User: I have a designed minibinder and its target, holo-[acyl-carrier-protein] synthase from Clostridiales bacterium, and I want to learn what makes the binder better.
Target sequence: MIANGVDIVSIRRVEEACARSGEAFWRRVLSEEERAIIPRNDKRKTEFLAGRFAAKEAVSKALGTGIGGEGVAMTDMKILAKENGAPYVLLSGRAKEVYERYQGRSISISISHDEGMAVAFCCIEWEKAEGEA
Starting binder sequence: KKFDEKEAFSLFFRLWRKLAKDIDPFDLFEQYVKFMDRLEEKKKKRKKKGKKVSEDDFEEIFKEVAREYLRENKKR

Co-folded model of the target and the binder:
């Protein structure tokens, strides 16, 4: 069975949130490992942050919980980059528990930016178990 | 069991999504950040009076701030 989630985040809204709340906001969104890879260039930084927020929302929707559902926190969904720059997600805490409970086979994400928006898509393939699904 | 920041986050989002079903997630998270700022302020005030903030105190402060936020958002 396949579940998916999608989310769109305005980059300007991220710029405004950074101006208002600065690091306090993003410390609650991003794990320490994710914060270590934030780009230094301001334009790339806000695109990065918007994409990560959108990705975490998309992941939570694909998990079927939403952010905060079943205790799933933003930091439970780490969005990292492969050598080629492609994003991938590592689940921890409550997010990992949900994923394993329903026997997740694979999880993939995609992030794109255009026209001042960041969009993220997540696809989870669940293990097909007759009578248990 | 333990009422920590992750539990507060989960409870806030569950409560808020029930009461504001169509609220944009980004806006909701910004409200959460403001909520946590208020919570930390109240914790600091109790510490200044020589009191330690226990788990029971933290949950009580959480409920107090939650009631304030709900009243403010119902006017909208």
């Amino acid at each position: 069975m396949i579940a998916n989630g999608v989310d769109i985040v305005s980059i300007r809204r991220v710029e405004e949130a950074c101006a208002r709340s600065g690091e306090a906001f993003w410390r609650r969104v991003l794990s320490e490992e994710e914060r270590a890879i934030i780009p230094r260039n301001d334009k790339r930084k806000t695109e990065f942050l918007a994409g990560r927020f959108a990705a975490k929302e998309a992941v939570s929707k694909a998990l079927g919980t939403g952010i905060g559902g079943e205790g799933v926190a933003m930091t439970d969904m780490k969005i990292l980059a492969k050598e080629n720059g492609a994003p991938y997600v590592l689940l921890s805490g409550r997010a990992k528990e949900v994923y394993e409970r329903y026997q997740g086979r694979s999880i993939s994400i995609s992030i794109s930016h255009d026209e001042g928006m960041a969009v993220a898509f997540c696809c989870i393939e669940w293990e097909k178990a007759e009578g248990e699904a | 069991k333990k009422f920590d920041e992750k539990e507060a986050f989960s409870l806030f989002f569950r409560l808020w999504r029930k009461l504001a079903k169509d609220i944009d997630p980004f806006d909701l998270f910004e409200q959460y950040v403001k909520f946590m700022d208020r919570l930390e302020e109240k914790k600091k005030k109790r510490k200044k009076k020589g009191k330690k903030v226990s788990e029971d105190d933290f949950e009580e402060i959480f409920k107090e701030v939650a009631r304030e936020y709900l009243r403010e958002n119902k006017k909208r």
How does the starting design sit?

Expert: First, a caution: nobody has made or tested any of these proteins, so the structures and the binding outcomes alike are computed. In the model, two binder helices lie on the target. On helix 1, Phe9 and Phe13 meet the target's Ile67 loop, Ser10 hydrogen-bonds to the backbone of the target's Gly68, and Glu5 and Lys6 form salt bridges with the target's Arg28 and Asp76. On helix 2, Phe26 and Phe29 sit among greasy target residues, including Phe25 and Phe53. Around them, binder Asp24 and Asp27 pair with the target's Arg13, and Glu30 with its Arg20. This design is the first baseline.

User: Take Pro25Gly. Which describes it better: a stronger binder than the baseline, or a weaker one?

Expert: Pro25 starts helix 2 and rests against the target's Glu57. The prediction is neither: it binds about equally, and the baseline stays. Gly25 only grazes the target's Phe53 and Glu57, so the proline's contact probably contributes little.

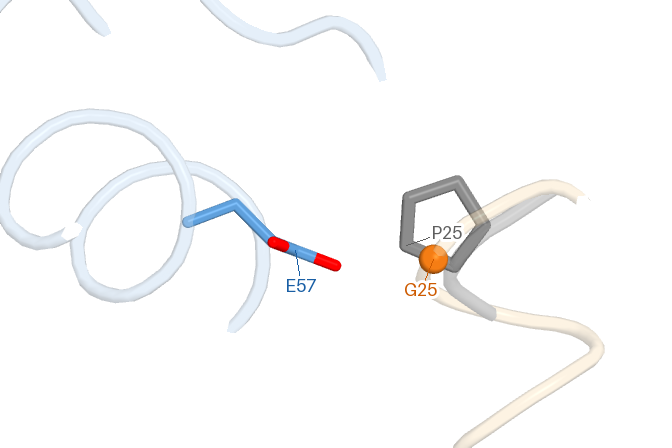
Pro25Gly beside the target's Glu57, with the old side chain in gray, the new residue in orange and the target in blue. These views use one predicted model apiece and draw its polar contacts as dashes; the discussion ignores those that don't recur across predictions.

User: Is Phe26Leu predicted to be an improvement on the baseline?

Expert: Phe26 touches the target's Val9, Arg13, Val14, Ala17, Phe25 and Phe53. Yes, an improvement is predicted, and Leu26 joins the baseline. Leu26 keeps only Arg13, Val14 and Phe53, so the contact count doesn't explain the gain; perhaps a smaller greasy side chain simply fits better. Elsewhere, binder Arg17 gains a hydrogen bond to the backbone of the target's Ile67, while Pro25 loses Glu57.

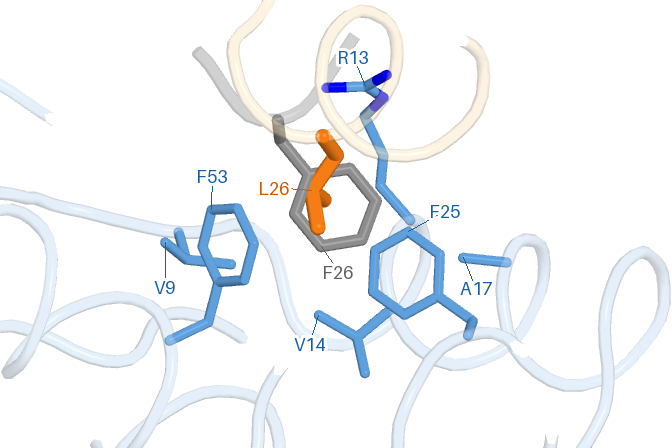
Phe26Leu among the target's Val9, Arg13, Val14, Ala17, Phe25 and Phe53.

User: Would you class the predicted effect of Ser10Tyr on binding as increased, decreased or unchanged?

Expert: Ser10, on helix 1, hydrogen-bonds to the backbone of the target's Gly68 and Gly71. Predicted binding is roughly unchanged, so the baseline stays. Tyr10 has only slight contact with those glycines, which suggests that the serine's hydrogen bonds are worth little overall.

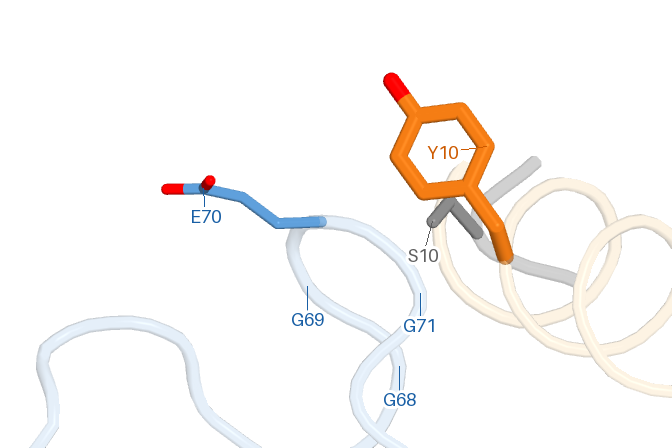
Ser10Tyr facing the target's Gly68, Gly69, Glu70 and Gly71.

User: And Ser10Leu at the same place: does it help or hurt?

Expert: The same serine hydrogen bonds are at stake. Neither, really: the predicted binding is about level, and the baseline stays. Leu10 also brushes Gly68 and Gly71 only lightly, while binder Glu5 regains a salt bridge with the target's Arg28. That new charge pair may make up for what the serine gave.

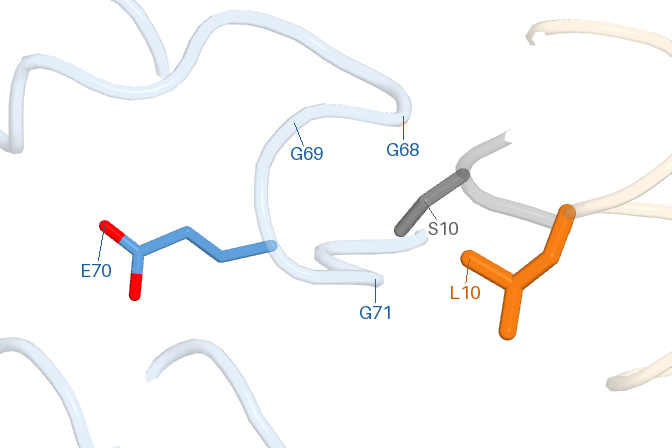
Ser10Leu facing the target's Gly68, Gly69, Glu70 and Gly71.

User: Back to helix 2 with Pro25Lys. Stronger than the baseline, or weaker?

Expert: In the current baseline, Pro25 leans on the target's Phe53. The prediction again is neither, and the baseline stays. Lys25 touches the target's Asp7, Phe53 and Glu57, forms a salt bridge with Asp7 and hydrogen-bonds to the backbone of Ile8. On paper that looks richer, and the contacts don't explain why it brings no gain.

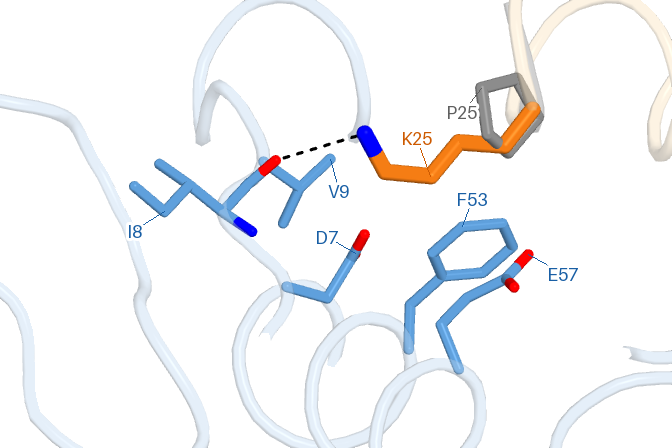
Pro25Lys near the target's Asp7, Ile8, Val9, Phe53 and Glu57.

User: The next step combines Asp27Thr + Glu30Met + Val33Arg. Is it predicted to be an improvement?

Expert: Asp27 pairs with the target's Arg13. Glu30 pairs with Arg20, hydrogen-bonds to Ser21 and lies against Phe25, which Val33 also touches. No, it is a large step backward in the prediction, and the baseline stays. The model offers no reliable placement for the three new residues. Removing two acids that face target arginines probably hurts, but the step can't say which mutation does the damage.

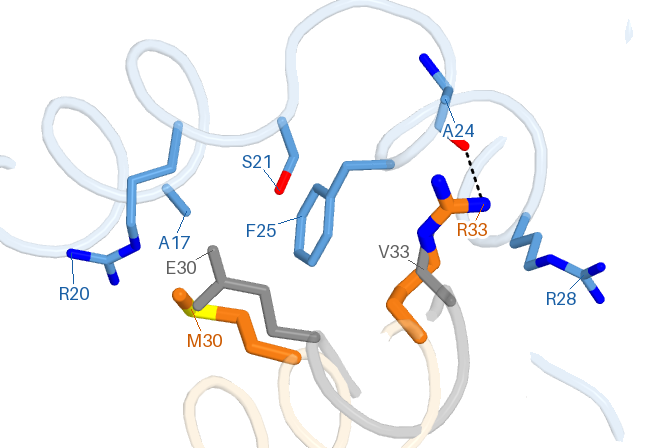
Glu30Met and Val33Arg near the target's Ala17, Arg20, Ser21, Ala24, Phe25 and Arg28.

User: How would you classify Ser10Gln + Asp24Ala + Leu26Gln: increased, decreased or unchanged?

Expert: Ser10 holds its backbone hydrogen bonds, Asp24 forms a salt bridge with the target's Arg13, and Leu26 fills the space by Arg13, Val14 and Phe53. Predicted binding is greatly decreased, so the baseline stays. None of the new residues has a dependable modelled position. A polar Gln26 suits a greasy site poorly and Ala24 gives up a charge, though their shares can't be separated.

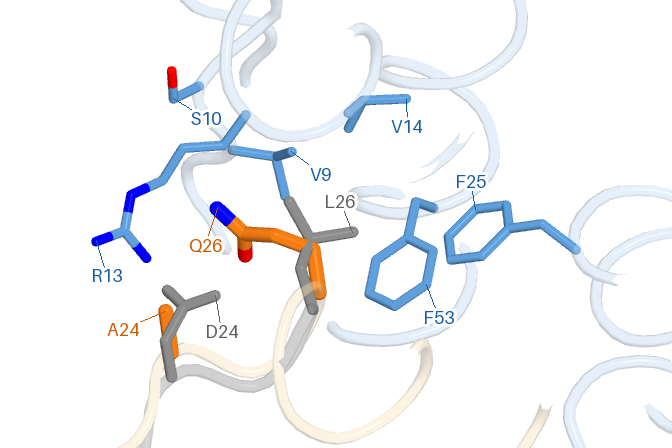
Leu26Gln and Asp24Ala near the target's Arg13, Val14, Phe25 and Phe53.

User: Now Leu26Ala by itself. Help or hurt?

Expert: Leu26 touches the target's Arg13, Val14 and Phe53. It hurts, according to the prediction, and the baseline stays. The model can't place Ala26 with confidence. With a single mutation the loss belongs to this position, and the likely reason is size: alanine is too small to fill the space.

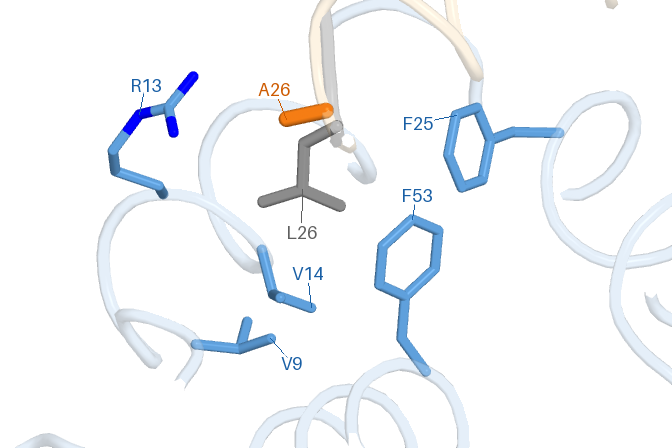
Leu26Ala, laid onto the earlier design's pose, near the target's Val9, Arg13, Val14, Phe25 and Phe53.

User: What about Phe29Ala + Glu30Lys + Met36Phe: a stronger binder, or a weaker one?

Expert: Phe29 touches the target's Phe25, Arg28, Val29, Phe53 and Met74. Glu30 bonds with Arg20 and Ser21, and Met36 lies along Arg28. The prediction is a far weaker binder, and the baseline stays. No trustworthy position emerges for the new side chains. Losing the large ring at 29 and placing a positive charge toward Arg20 are both plausible causes, but they arrive together.

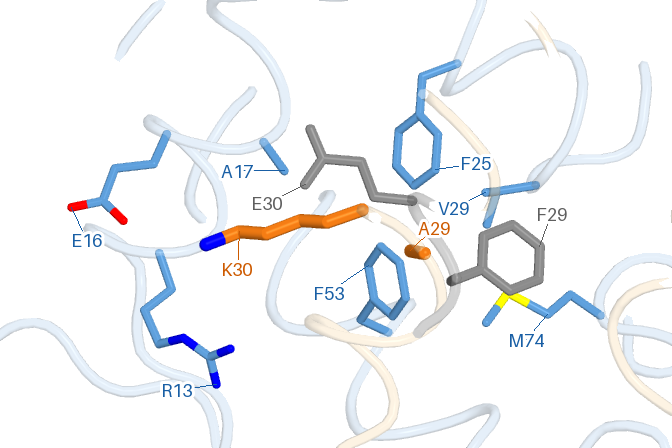
Phe29Ala and Glu30Lys near the target's Ala17, Phe25, Val29, Phe53 and Met74.

User: Would Leu26Val be predicted to improve on the baseline?

Expert: This is the same leucine, against the target's Arg13, Val14 and Phe53. No, the prediction is roughly equal, and the baseline stays. Val26 keeps all three contacts, so it is probably still large and greasy enough.

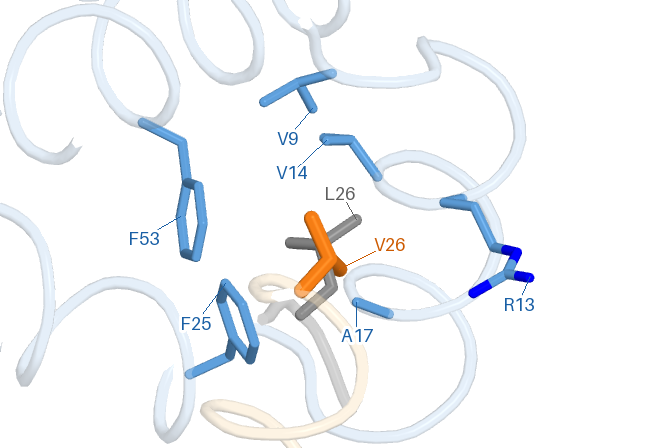
Leu26Val near the target's Val9, Arg13, Val14, Ala17, Phe25 and Phe53.

User: Next, Phe9Ile + Pro25Tyr + Glu40Asp. Increased, decreased or unchanged?

Expert: Phe9 touches the target's Ile67, Gly68, Val72 and Ala73; Pro25 meets Phe53; Glu40 only skims Arg28. Predicted binding is about unchanged, and the baseline stays. Ile9 keeps just Gly68, and Ser10's bond to Gly68 and Glu30's contact with Phe25 disappear. In return, Tyr25 reaches Phe53, Glu57 and Ile67, and Asp40 forms a salt bridge with Arg28. Gains and losses may cancel.

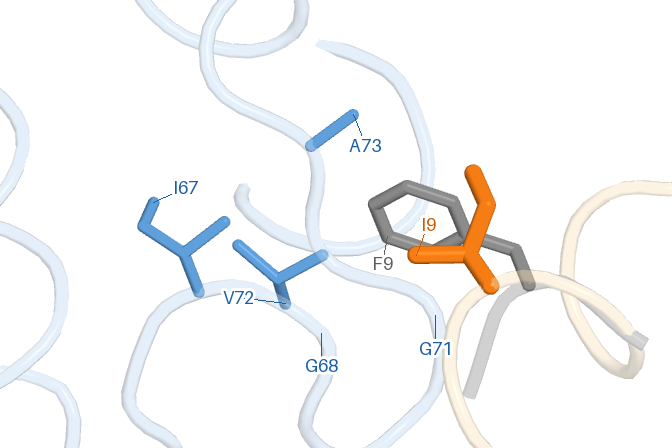
Phe9Ile near the target's Ile67, Gly68, Gly71, Val72 and Ala73.

User: Does Phe9Ile + Ser10Tyr + Phe29Pro help or hurt?

Expert: Phe9 and Ser10 meet the target's 67–73 loop, while Phe29 sits among Phe25, Arg28, Val29, Phe53 and Met74. It hurts badly in the prediction, and the baseline stays. None of the three can be placed reliably. Ile9 and Tyr10 each appear in earlier steps without a net loss, so suspicion falls on Pro29, since proline tends to disrupt a helix.

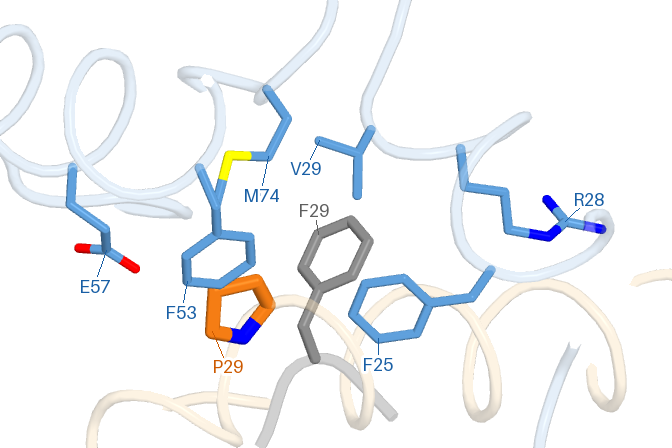
Phe29Pro, laid onto the earlier design's pose, near the target's Phe25, Arg28, Val29, Phe53 and Met74.

User: Asp27Tyr is a single mutation. Stronger or weaker?

Expert: Asp27 forms a salt bridge with the target's Arg13. Neither: it is predicted to bind about as well, and the baseline stays. Tyr27 makes only faint contact with Arg13. Binder Asp24 also pairs with that arginine, which may be why losing one acid is tolerable.

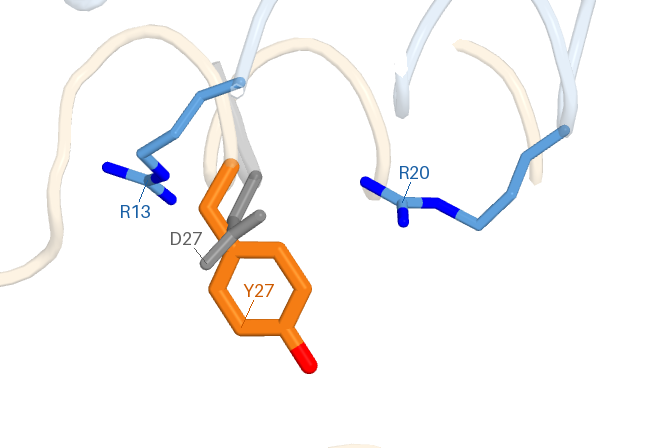
Asp27Tyr near the target's Arg13 and Arg20.

User: Is Lys6Trp + Val33Asp + Met36Tyr predicted to be an improvement?

Expert: Lys6 has no lasting target contact in this baseline; Val33 touches the target's Phe25, and Met36 touches Arg28. No, it is predicted to be far worse, and the baseline stays. The new residues have no convincing modelled positions. A charged Asp33 beside Phe25 is a likely problem, but the step doesn't isolate it.

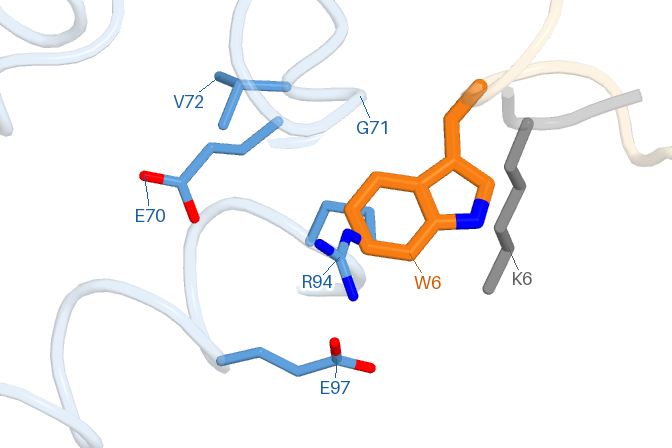
Lys6Trp, laid onto the earlier design's pose, near the target's Glu70, Gly71, Val72, Arg94 and Glu97.

User: How do you classify Leu26Ala + Phe29Tyr + Glu30Arg?

Expert: Leu26 and Phe29 supply greasy contacts around the target's Phe53, and Glu30 bonds with Arg20 and Ser21. Predicted binding is greatly decreased, and the baseline stays. Again the model settles on no clear placement. Ala26 is already predicted to hurt alone, and Arg30 would bring like charge toward Arg20; Tyr29's part is unknown.

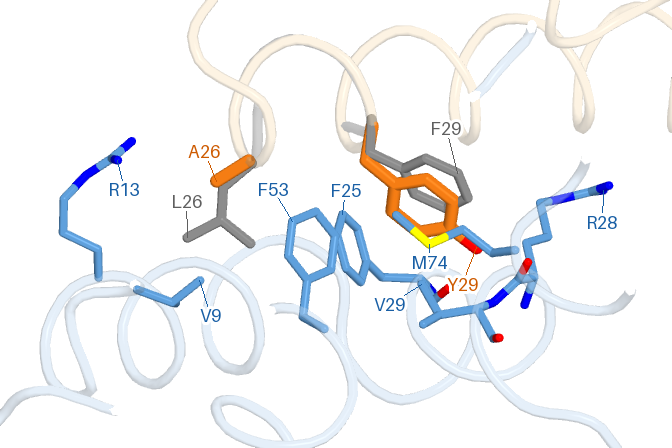
Phe29Tyr and Leu26Ala, laid onto the earlier design's pose, near the target's Val9, Arg13, Phe25, Val29, Phe53 and Met74.

User: Gly50Glu sits in a binder loop. Would it help or hurt?

Expert: Gly50 has no steady contact with the target. It helps, by prediction, and Glu50 joins the baseline. Yet Glu50 doesn't touch the target either, so the contacts don't explain the gain. Elsewhere, Pro25 meets Glu57 again, and Lys6 now lies near the target's Arg94, two positive charges together.

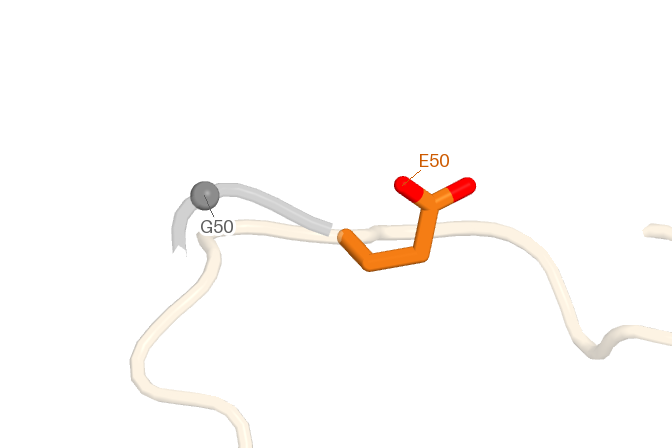
Gly50Glu in the binder's loop, with the old binder laid onto the new pose and no target residue close enough to draw.

User: Then Lys6Pro + Phe9Ile + Ser10Lys. A stronger binder than the baseline, or a weaker one?

Expert: Lys6 faces the like-charged Arg94, Phe9 touches the target's Gly68, Gly71, Val72 and Ala73, and Ser10 hydrogen-bonds to the backbone of Gly68 and Gly71. The prediction is a far stronger binder, and all three mutations join the baseline. Pro6 now rests on Arg94, binder Glu7 forms a salt bridge with it, and Lys10 lies against the target's Glu70. Val33 also reaches Arg28, while Ile9 touches its neighbors only lightly and Pro25 loses Glu57. Better-matched charges are a likely reason, but the three mutations can't be credited separately.

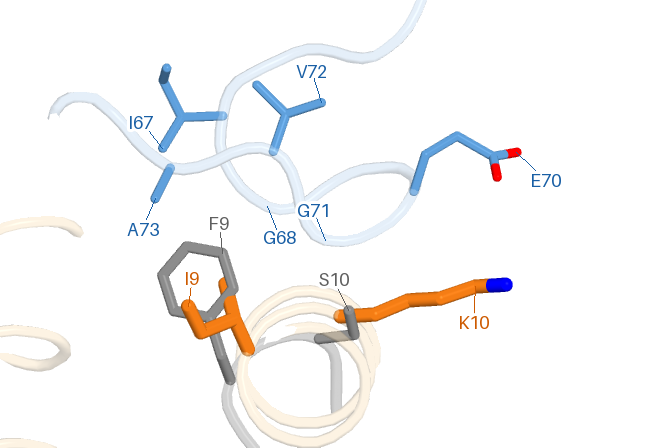
Phe9Ile and Ser10Lys near the target's Ile67, Gly68, Glu70, Gly71, Val72 and Ala73.

User: Which design is best overall?

Expert: The one from that last step, carrying Lys6Pro, Phe9Ile, Ser10Lys, Phe26Leu and Gly50Glu. It is predicted to bind far better than the starting design; whether it truly binds is unknown.
Final binder sequence: KKFDEPEAIKLFFRLWRKLAKDIDPLDLFEQYVKFMDRLEEKKKKRKKKEKKVSEDDFEEIFKEVAREYLRENKKR

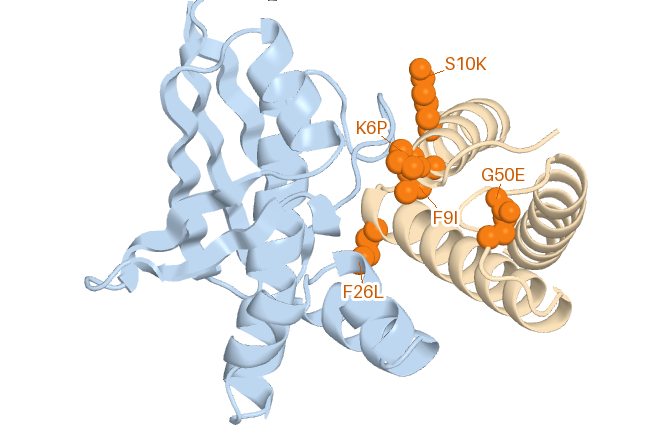
The whole final complex, with the target in pale blue, the binder in pale orange and the side chains that differ from the start as orange spheres.

User: So what does this target want from a binder?

Expert: The predictions favor a greasy core on helix 2, ringed by acids. Position 26 is the clearest case: leucine beats phenylalanine, valine matches leucine, and alanine is too small. Phe29 fills the neighboring space, and every step that replaces it fares far worse, though always alongside other mutations. With the same doubt, Glu30 looks worth keeping opposite the target's Arg20, Val33 should stay uncharged, and Met36 is best left alone. Near Arg13, an acid at 24 or 27 makes sense, but Asp27 alone is replaceable.

On helix 1, the favored set is Pro6, Ile9 and Lys10, tested only together. It leaves Glu7 to pair with Arg94 and puts a positive charge by Glu70. At position 10, tyrosine or leucine alone changes little. Position 25 is tolerant: glycine and lysine make no real difference. Avoid positive charge facing the target's arginines, polar or undersized residues in the greasy core, and proline in the middle of helix 2. And remember Glu50: a predicted gain can come without any visible contact.